The target is a LuxR family transcriptional regulator from unclassified Gemmatimonadota, possibly just one domain of it.

Target sequence: MDRKAAIRQYKETPRTMGVAVLRNARNGKAFVFAGRDISSLINRNQAQLRLKGHSNRVLQEEWNTMGQECFTFEVVDTLTPPADAPAYDPTEDLKALEALWMEKLAPYEPAGYHRPPRIRG

Starting nanobody (VHH), numbered sequentially along the chain: QVQLVESGGGLVQAGGSLRLSCAASGIWSSIRIMGWYRQAPGKERELVAGILMRTGQTYYADSVKGRFTISRDNAKNTVYLQMNSLKPEDTAVYYCAARIRSPDSEQYWGQGTQVTVSS

In silico complex, binder last:
């Protein structure tokens, strides 16, 4: 696919806002992420893992040693803009939705790939 | 600042129903998610249901999906949890929680309401 055609296809493809989970089927660990274009974000995470450049070191190590076939990506939720709201900014709703899924799945070390939240004091 | 008050708990036989209410005071329009959590004795608090306040999207724990329904009434600044087909394992203190619009995403909690399901 040439560069101009790829750009045109990207612009014409609908974007879905939402939350996705990467799961390691062998040990049950999860990595949660959210964004305005969840499909592109899944592709970015997968590409980073394949190129050994993902920022989550434990996830990258397990991907390398256990093999990519142990891992699945799933869109677990989507964020639909309110009807008739042309000035809708999804930033805070996406953060809130991601936080809800973090609480639901509790994907923190050692049971998941996320570091526990810092205690502020 | 947001203050949350739960009501509607009580004693009910297995198979029965209860409707919990959570009235919010303060800056209602700043609330992004409201939810219900529960804590049984000796167990950790767990998320039961949630609702996005601007979209109406809902979320449920697997253990209550199909039996519980979360809903909202913006005119009354109130969120509800309709609990049907109750089981003894649903026995817990139920807490209402709200996340506001903020960089901090702080969560506010109510005082809790007891739900007891007898066999």
């Amino acid at each position: 696919m040439d560069r101009k055609a790829a750009i045109r296809q990207y612009k014409e493809t609908p974007r879905t806002m939402g939350v996705a989970v990467l799961r390691n089927a062998r040990n049950g660990k999860a990595f949660v992420f959210a964004g305005r274009d969840i499909s592109s974000l899944i592709n970015r995470n997968q590409a980073q893992l394949r190129l050994k450049g993902h920022s989550n070191r434990v996830l990258q190590e397990e991907w390398n040693t256990m093999g990519q076939e142990c891992f699945t990506f799933e869109v677990v939720d989507t964020l639909t803009p309110p009807a008739d709201a042309p000035a809708y900014d999804p930033t805070e709703d996406l953060k809130a939705l991601e936080a809800l899924w973090m609480e639901k799945l509790a994907p923190y070390e050692p049971a998941g790939y996320h570091r526990p939240p810092r205690i502020r004091g | 600042q947001v203050q949350l008050v739960e009501s509607g708990g009580g004693l009910v036989q297995a198979g029965g129903s209860l409707r919990l209410s959570c009235a919010a005071s303060g800056i209602w329009s700043s609330i992004r998610i409201m939810g219900w959590y529960r804590q049984a004795p000796g167990k950790e608090r767990e998320l039961v249901a949630g609702i996005l306040m601007r979209t109406g999207q809902t979320y449920y724990a697997d253990s209550v999906k199909g039996r519980f329904t979360i809903s909202r009434d913006n005119a009354k600044n109130t969120v509800y949890l309709q609990m049907n087909s109750l089981k003894p394992e649903d026995t817990a203190v139920y807490y209402c929680a709200a996340r506001i619009r903020s960089p901090d995403s702080e969560q506010y909690w109510g005082q809790g309401t007891q739900v007891t399901v007898s066999s």

Every structure and binding effect described here is predicted by computation, not measured.

## Trial 1: I33T

I33T, in the binder's CDR1, is predicted to be roughly neutral. Isoleucine rests against A96 and L100 on a target helix, while the smaller, more polar threonine reaches only A96. The binder's Y59 also slips off L100. The design seems to tolerate this thinner hydrophobic cover but gains nothing from it, so the starting sequence remains the current lead.

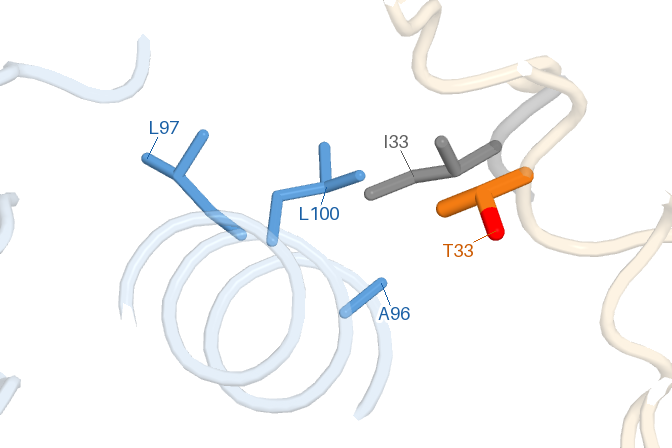
I33T near the target's A96, L97 and L100, with the old side chain in gray, the new one in orange and target residues in blue. Throughout, dashed lines are the polar contacts of just the one model drawn; the text goes by what most predictions agree on, which may be fewer bonds.

## Trial 2: S105M

In CDR3, S105M is predicted to be beneficial. The serine has no lasting contact with the target, whereas methionine lies against the target's E92, K95 and A96. Glutamate and lysine are charged at their tips but have nonpolar stems, and a long, flexible methionine can settle along them. That added packing probably explains the gain, and M105 joins the current lead.

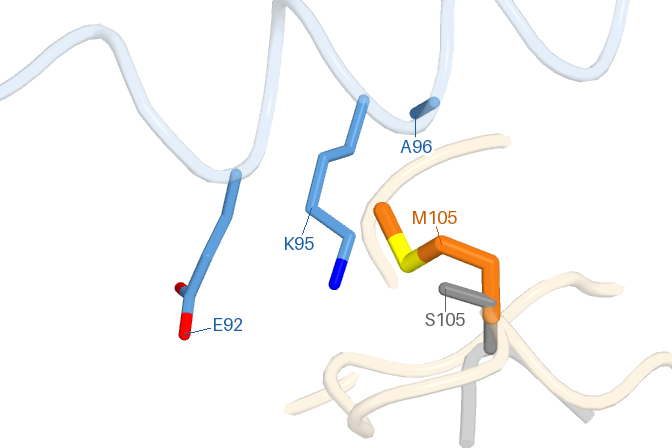
S105M beside the target's E92, K95 and A96.

## Trial 3: R32H

The CDR1 mutation R32H is predicted to be deleterious. In the current lead, R32 leans on the target's E92 and forms a salt bridge with it. Histidine touches E92 and A96 and hydrogen bonds to D93 and the E92 backbone, but it is mostly uncharged at neutral pH, and the bridge disappears.

Elsewhere, the binder's T55 picks up the target's Y88, but R54 loses its salt bridge to D93 and its hydrogen bond to the D89 backbone, and R99 leaves the target's A99. The new contacts apparently cannot make up for weaker charge pairing on this acidic patch. R32 stays.

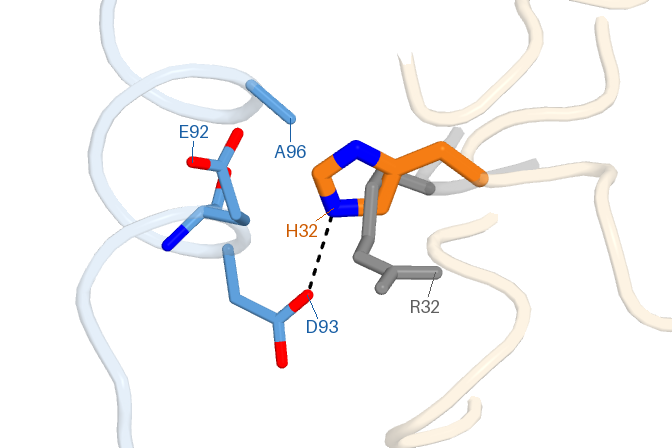
R32H with the target's E92, D93 and A96.

## Trial 4: L52F+T55Y

Together, the CDR2 mutations L52F+T55Y are predicted to be deleterious. Beforehand, L52 grazes the target's L79, A96 and L97, and T55 sits against P82. With both replaced, the binder cannot be placed reliably on the target, so there are no new contacts to interpret. The aromatic rings may be too bulky here, but neither can be blamed individually. Both are dropped.

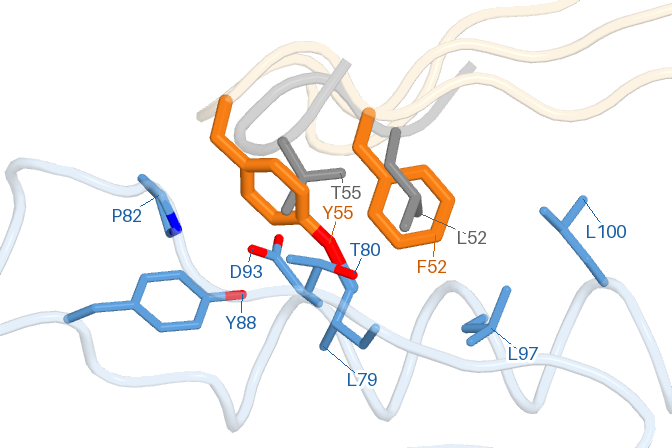
L52F+T55Y among the target's L79, T80, P82, Y88, D93, L97 and L100.

## Trial 5: R54K

R54K, also in CDR2, is predicted to be about neutral. Arginine lies against the target's D93, forms a salt bridge with it and hydrogen bonds to the backbone of D89. Lysine gives these up and rests on the target's Y88 instead. Keeping a positive charge near the acidic residues, along with the new packing, may offset the loss. The current lead retains arginine.

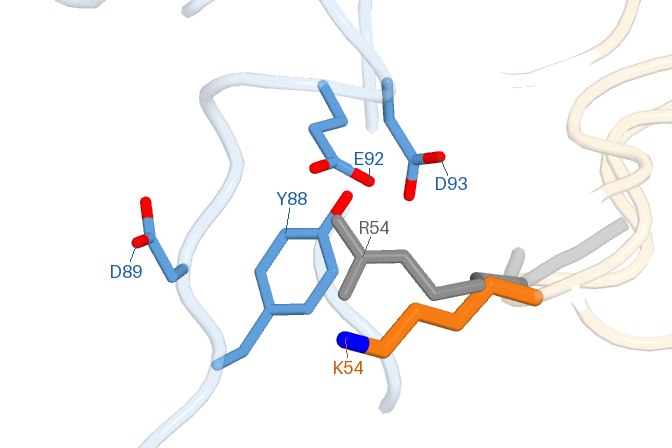
R54K near the target's Y88, D89, E92 and D93.

## Trial 6: S102G

The CDR3 mutation S102G is predicted to be beneficial. Serine only brushes the target's K95, while glycine makes a backbone hydrogen bond to the target's E92. Glycine can adopt backbone angles that other residues find difficult, which may let the loop turn toward the glutamate. The gain comes even though the binder's R54 stops packing against D93 and R101 eases away from E92. G102 is carried forward.

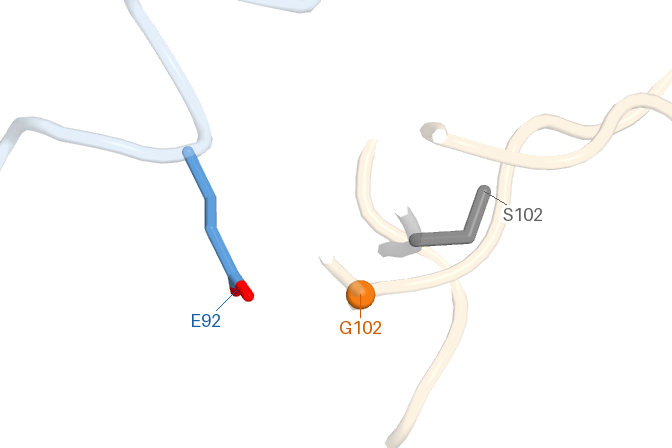
S102G and the target's E92.

## Trial 7: R101N

Next door in CDR3, R101N is predicted to be deleterious. Arginine makes only glancing contact with the target's E92, whereas asparagine sits against it and forms a hydrogen bond. The binder's R54 also regains its packing against D93.

However, the backbone hydrogen bond from G102 to E92 is lost, along with a positive charge near an acidic surface. Either loss could outweigh the closer contact. R101 is kept.

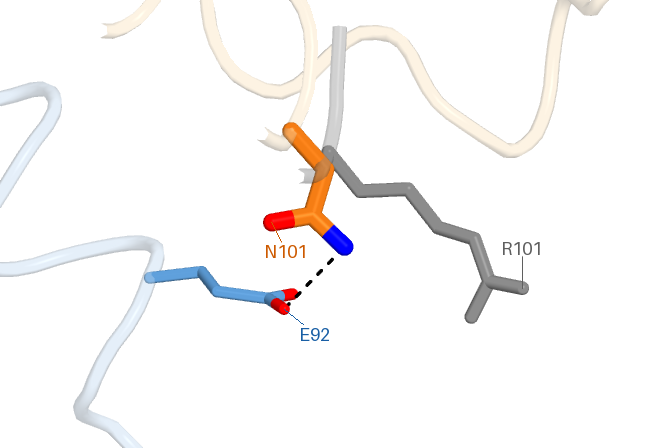
R101N beside the target's E92.

## Trial 8: I33L

Back in CDR1, I33L is predicted to be beneficial. Leucine touches the same target residues as isoleucine, A96 and L100, so the visible differences lie elsewhere. The binder's Y59 moves from the target's D77 and L97 to K104, and D62 in the framework gains a salt bridge with that lysine. M105 loses touch with A96.

Leucine branches farther from the backbone than isoleucine does, and that shape may seat the binder in a way that better engages K104. L33 enters the current lead.

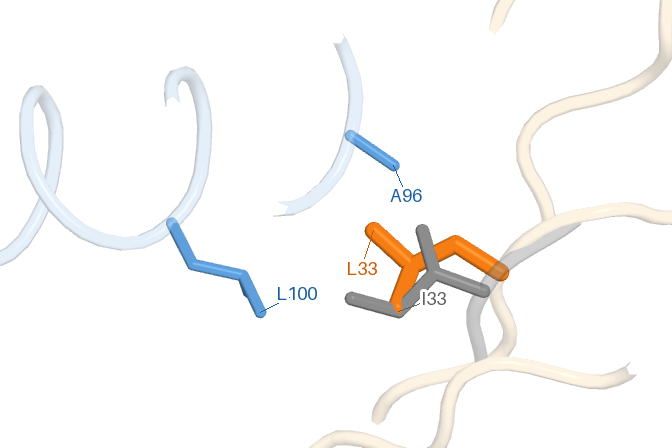
I33L against the target's A96 and L100.

## Trial 9: P103F

P103F, in CDR3, is predicted to be essentially neutral. Proline makes slight contact with the target's K95, and phenylalanine forms a hydrogen bond to it through the backbone. The large ring itself finds no steady packing partner, which may be why the swap brings no clear benefit. Proline stays.

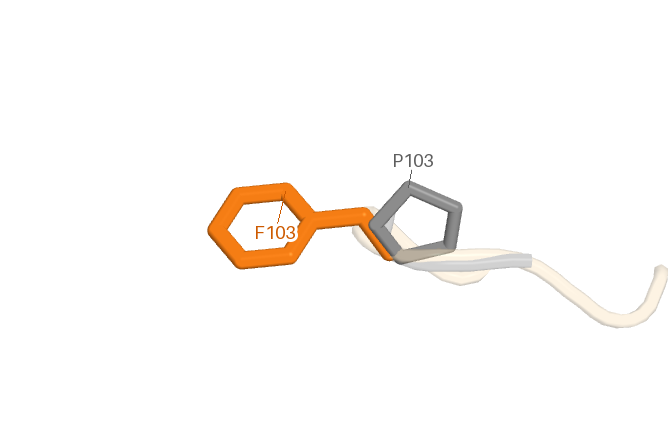
P103F, with no target residue close enough to be drawn.

## Trial 10: D104N

The prediction for D104N is also close to neutral. Neither aspartate nor asparagine at this CDR3 position holds a contact with the target, although the neighboring M105 recovers its contact with the target's A96. The negative charge seems to matter little here, and the current lead is unchanged.

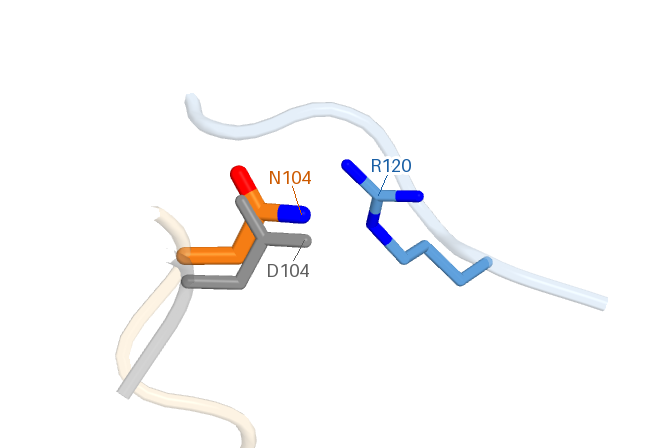
D104N and the target's R120.

## Trial 11: R99H

R99H, in CDR3, is predicted to be deleterious. Arginine forms a salt bridge with the target's E103, while the shorter, largely uncharged histidine makes no stable contact. Y37 in the binder's framework loses its hydrogen bond to E103 too. Leaving this glutamate without those partners is the likely cost, and R99 remains.

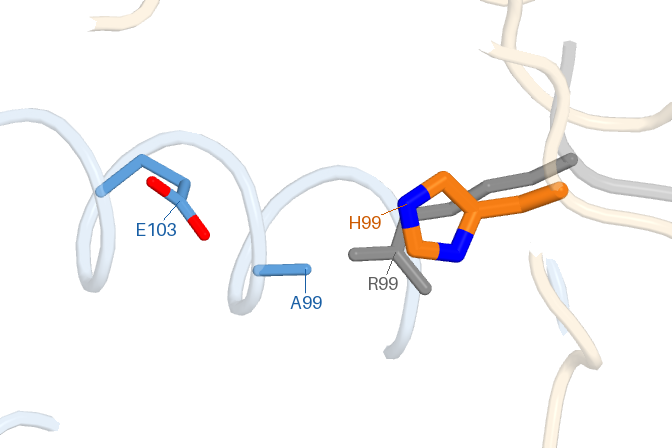
R99H near the target's A99 and E103.

## Trial 12: R101Y

R101Y is predicted to be strongly deleterious. Tyrosine presses against the target's E92, which arginine only skims, and the contacts alone do not explain so large a drop. Like asparagine, tyrosine gets closer to E92 but removes the positive charge, suggesting that charge matters more than contact at this position. The mutation is discarded.

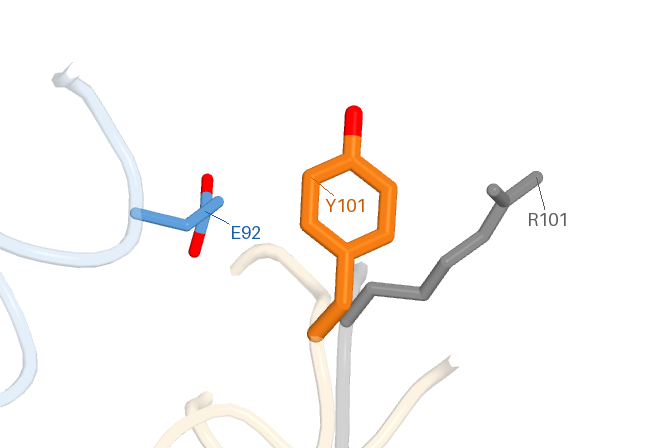
R101Y next to the target's E92.

## Trial 13: L33Y+Y59I

The pair L33Y+Y59I, spanning CDR1 and CDR2, is predicted to be beneficial. Y33 keeps leucine's contacts with the target's A96 and L100, extends to A99 and hydrogen bonds to E103. Tyrosine suits such a spot, with a ring for the nonpolar helix face and a hydroxyl for the acid beside it. I59 preserves the old tyrosine's contacts with the target's L100 and K104 and adds W101.

Around them, the binder's L47 meets K104, and L52 settles onto A96 and L97. R54 lets go of the target's Y88 and the D89 backbone, and M105 leaves E92. Broader hydrophobic packing along the helix plausibly drives the gain, though the credit cannot be divided between the mutations. Both join the current lead.

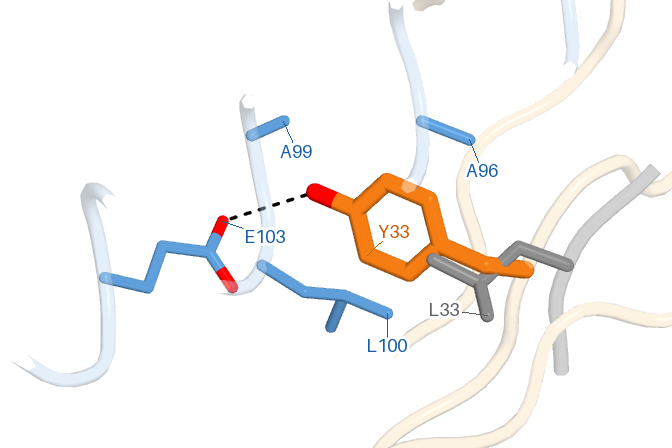
L33Y with the target's A96, A99, L100 and E103.

## Trial 14: I51L

In CDR2, I51L is predicted to be roughly neutral. Isoleucine lies at the fringe of the target's L100, and leucine has no persistent contact. The binder's Y33 loses its contacts with A96, A99 and E103, while R54 regains the D89 backbone and M105 returns to E92. These shifts may cancel out, and I51 stays.

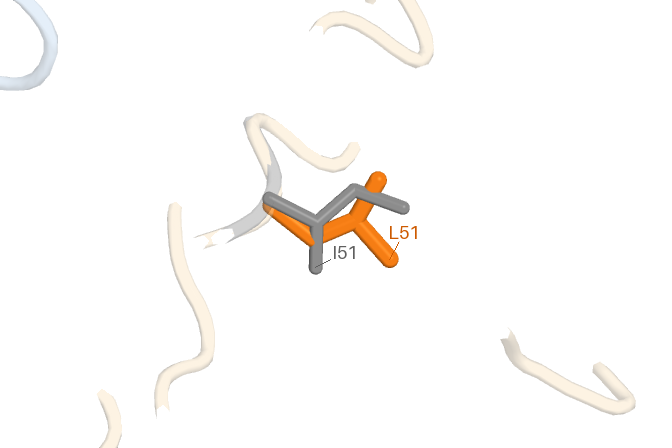
I51L, with no target residue near enough to be shown.

## Trial 15: R99D

R99D is predicted to be deleterious. Aspartate loses arginine's salt bridge to the target's E103, makes no steady contact of its own and brings a like charge toward the glutamate. The binder's M105 also comes away from K95 and A96, although R54 recovers its hydrogen bond to the D89 backbone. As with histidine, the missing salt bridge is the likeliest cause. Arginine is retained.

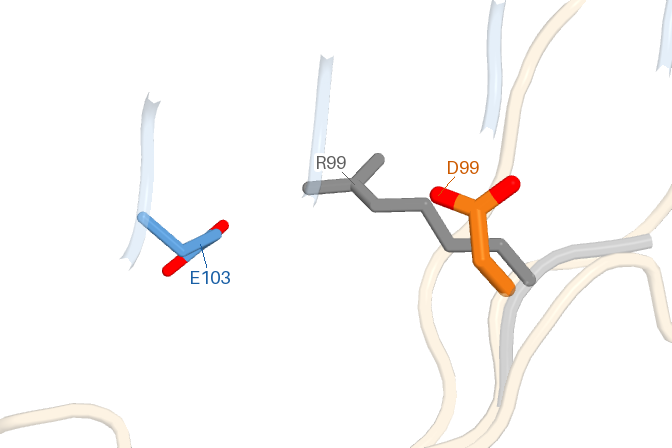
R99D and the target's E103.

## Trial 16: R101K

R101K is predicted to be about neutral. Lysine, like arginine, only grazes the target's E92. The binder's Y33 loses A99 and its hydrogen bond to E103, while R54 picks up Y88 and the D89 backbone, and M105 touches E92.

Lysine is the only replacement tried here that keeps the positive charge, and the only one tolerated. That supports a role for longer-range attraction to the acidic patch. With no clear gain, the current lead keeps R101.

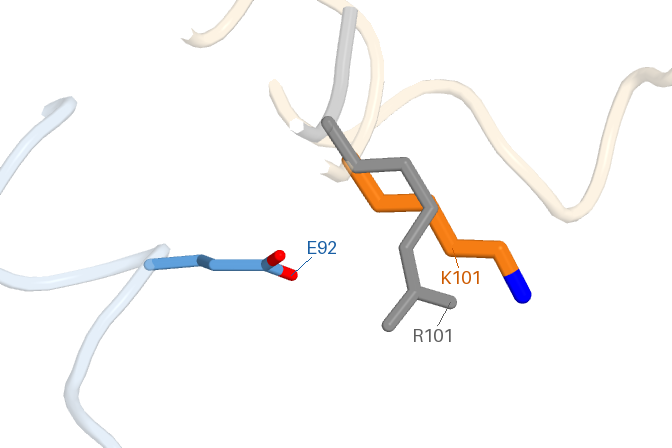
R101K near the target's E92.

## Trial 17: I59F

For I59F, the predicted effect is roughly neutral. Isoleucine contacts the target's L100, W101 and K104, while phenylalanine holds only L100. The binder's Y33 again loses A96, A99 and E103, as R54 gains Y88 and the D89 backbone and M105 gains E92. Covering L100 may be enough at this position when other contacts compensate. I59 stays.

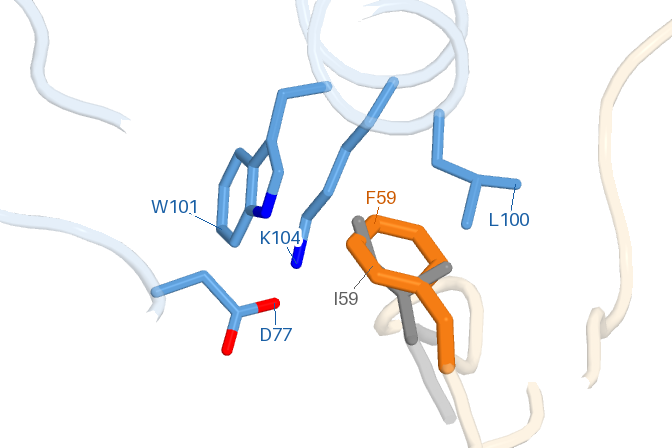
I59F among the target's D77, L100, W101 and K104.

## The final design

The best design overall carries I33Y+Y59I+S102G+S105M relative to the start. It is predicted to bind far better than the starting nanobody, and its interface is modelled with confidence.

Final sequence: QVQLVESGGGLVQAGGSLRLSCAASGIWSSIRYMGWYRQAPGKERELVAGILMRTGQTIYADSVKGRFTISRDNAKNTVYLQMNSLKPEDTAVYYCAARIRGPDMEQYWGQGTQVTVSS

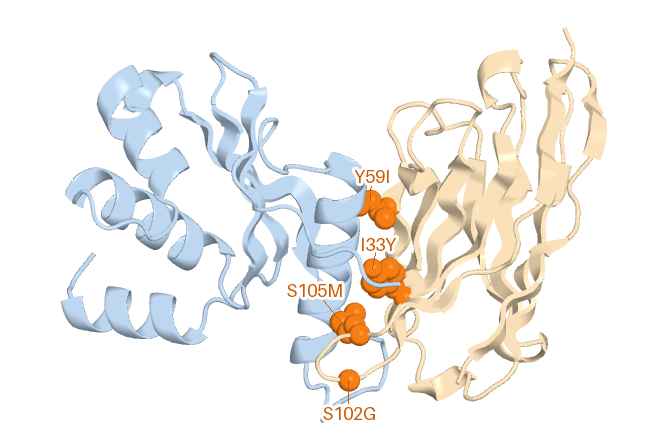
The whole final complex, with the target in pale blue, the binder in pale orange and side chains that differ from the start as orange spheres.

## What this target wants

The predictions favor hydrophobic cover for the target helix around A96, L97 and L100, supplied by the binder's Y33, L47, L52 and I59. Position 33 does well with leucine, or with tyrosine alongside I59, and position 59 accepts either isoleucine or phenylalanine. Methionine at binder position 105 extends the packing to the target's K95, and glycine at 102 seems to help CDR3 fit.

Around that core, the predictions favor complementary charges. The binder's R32 pairs with the target's E92, R54 with D93, R99 with E103, and D62 with K104. Lysine is tolerated at binder positions 54 and 101. Hydrogen bonds complete the interface, from the binder's Y33 and Y37 to E103, from Q57 to the backbone of T78 and T80, and from the Y60 backbone to K104.

The changes to avoid, by these predictions, are removing the positive charge at binder positions 32, 99 or 101, especially with tyrosine at 101, and placing aromatic rings at 52 and 55 together. The swaps tried at binder positions 51, 103 and 104 offer little either way.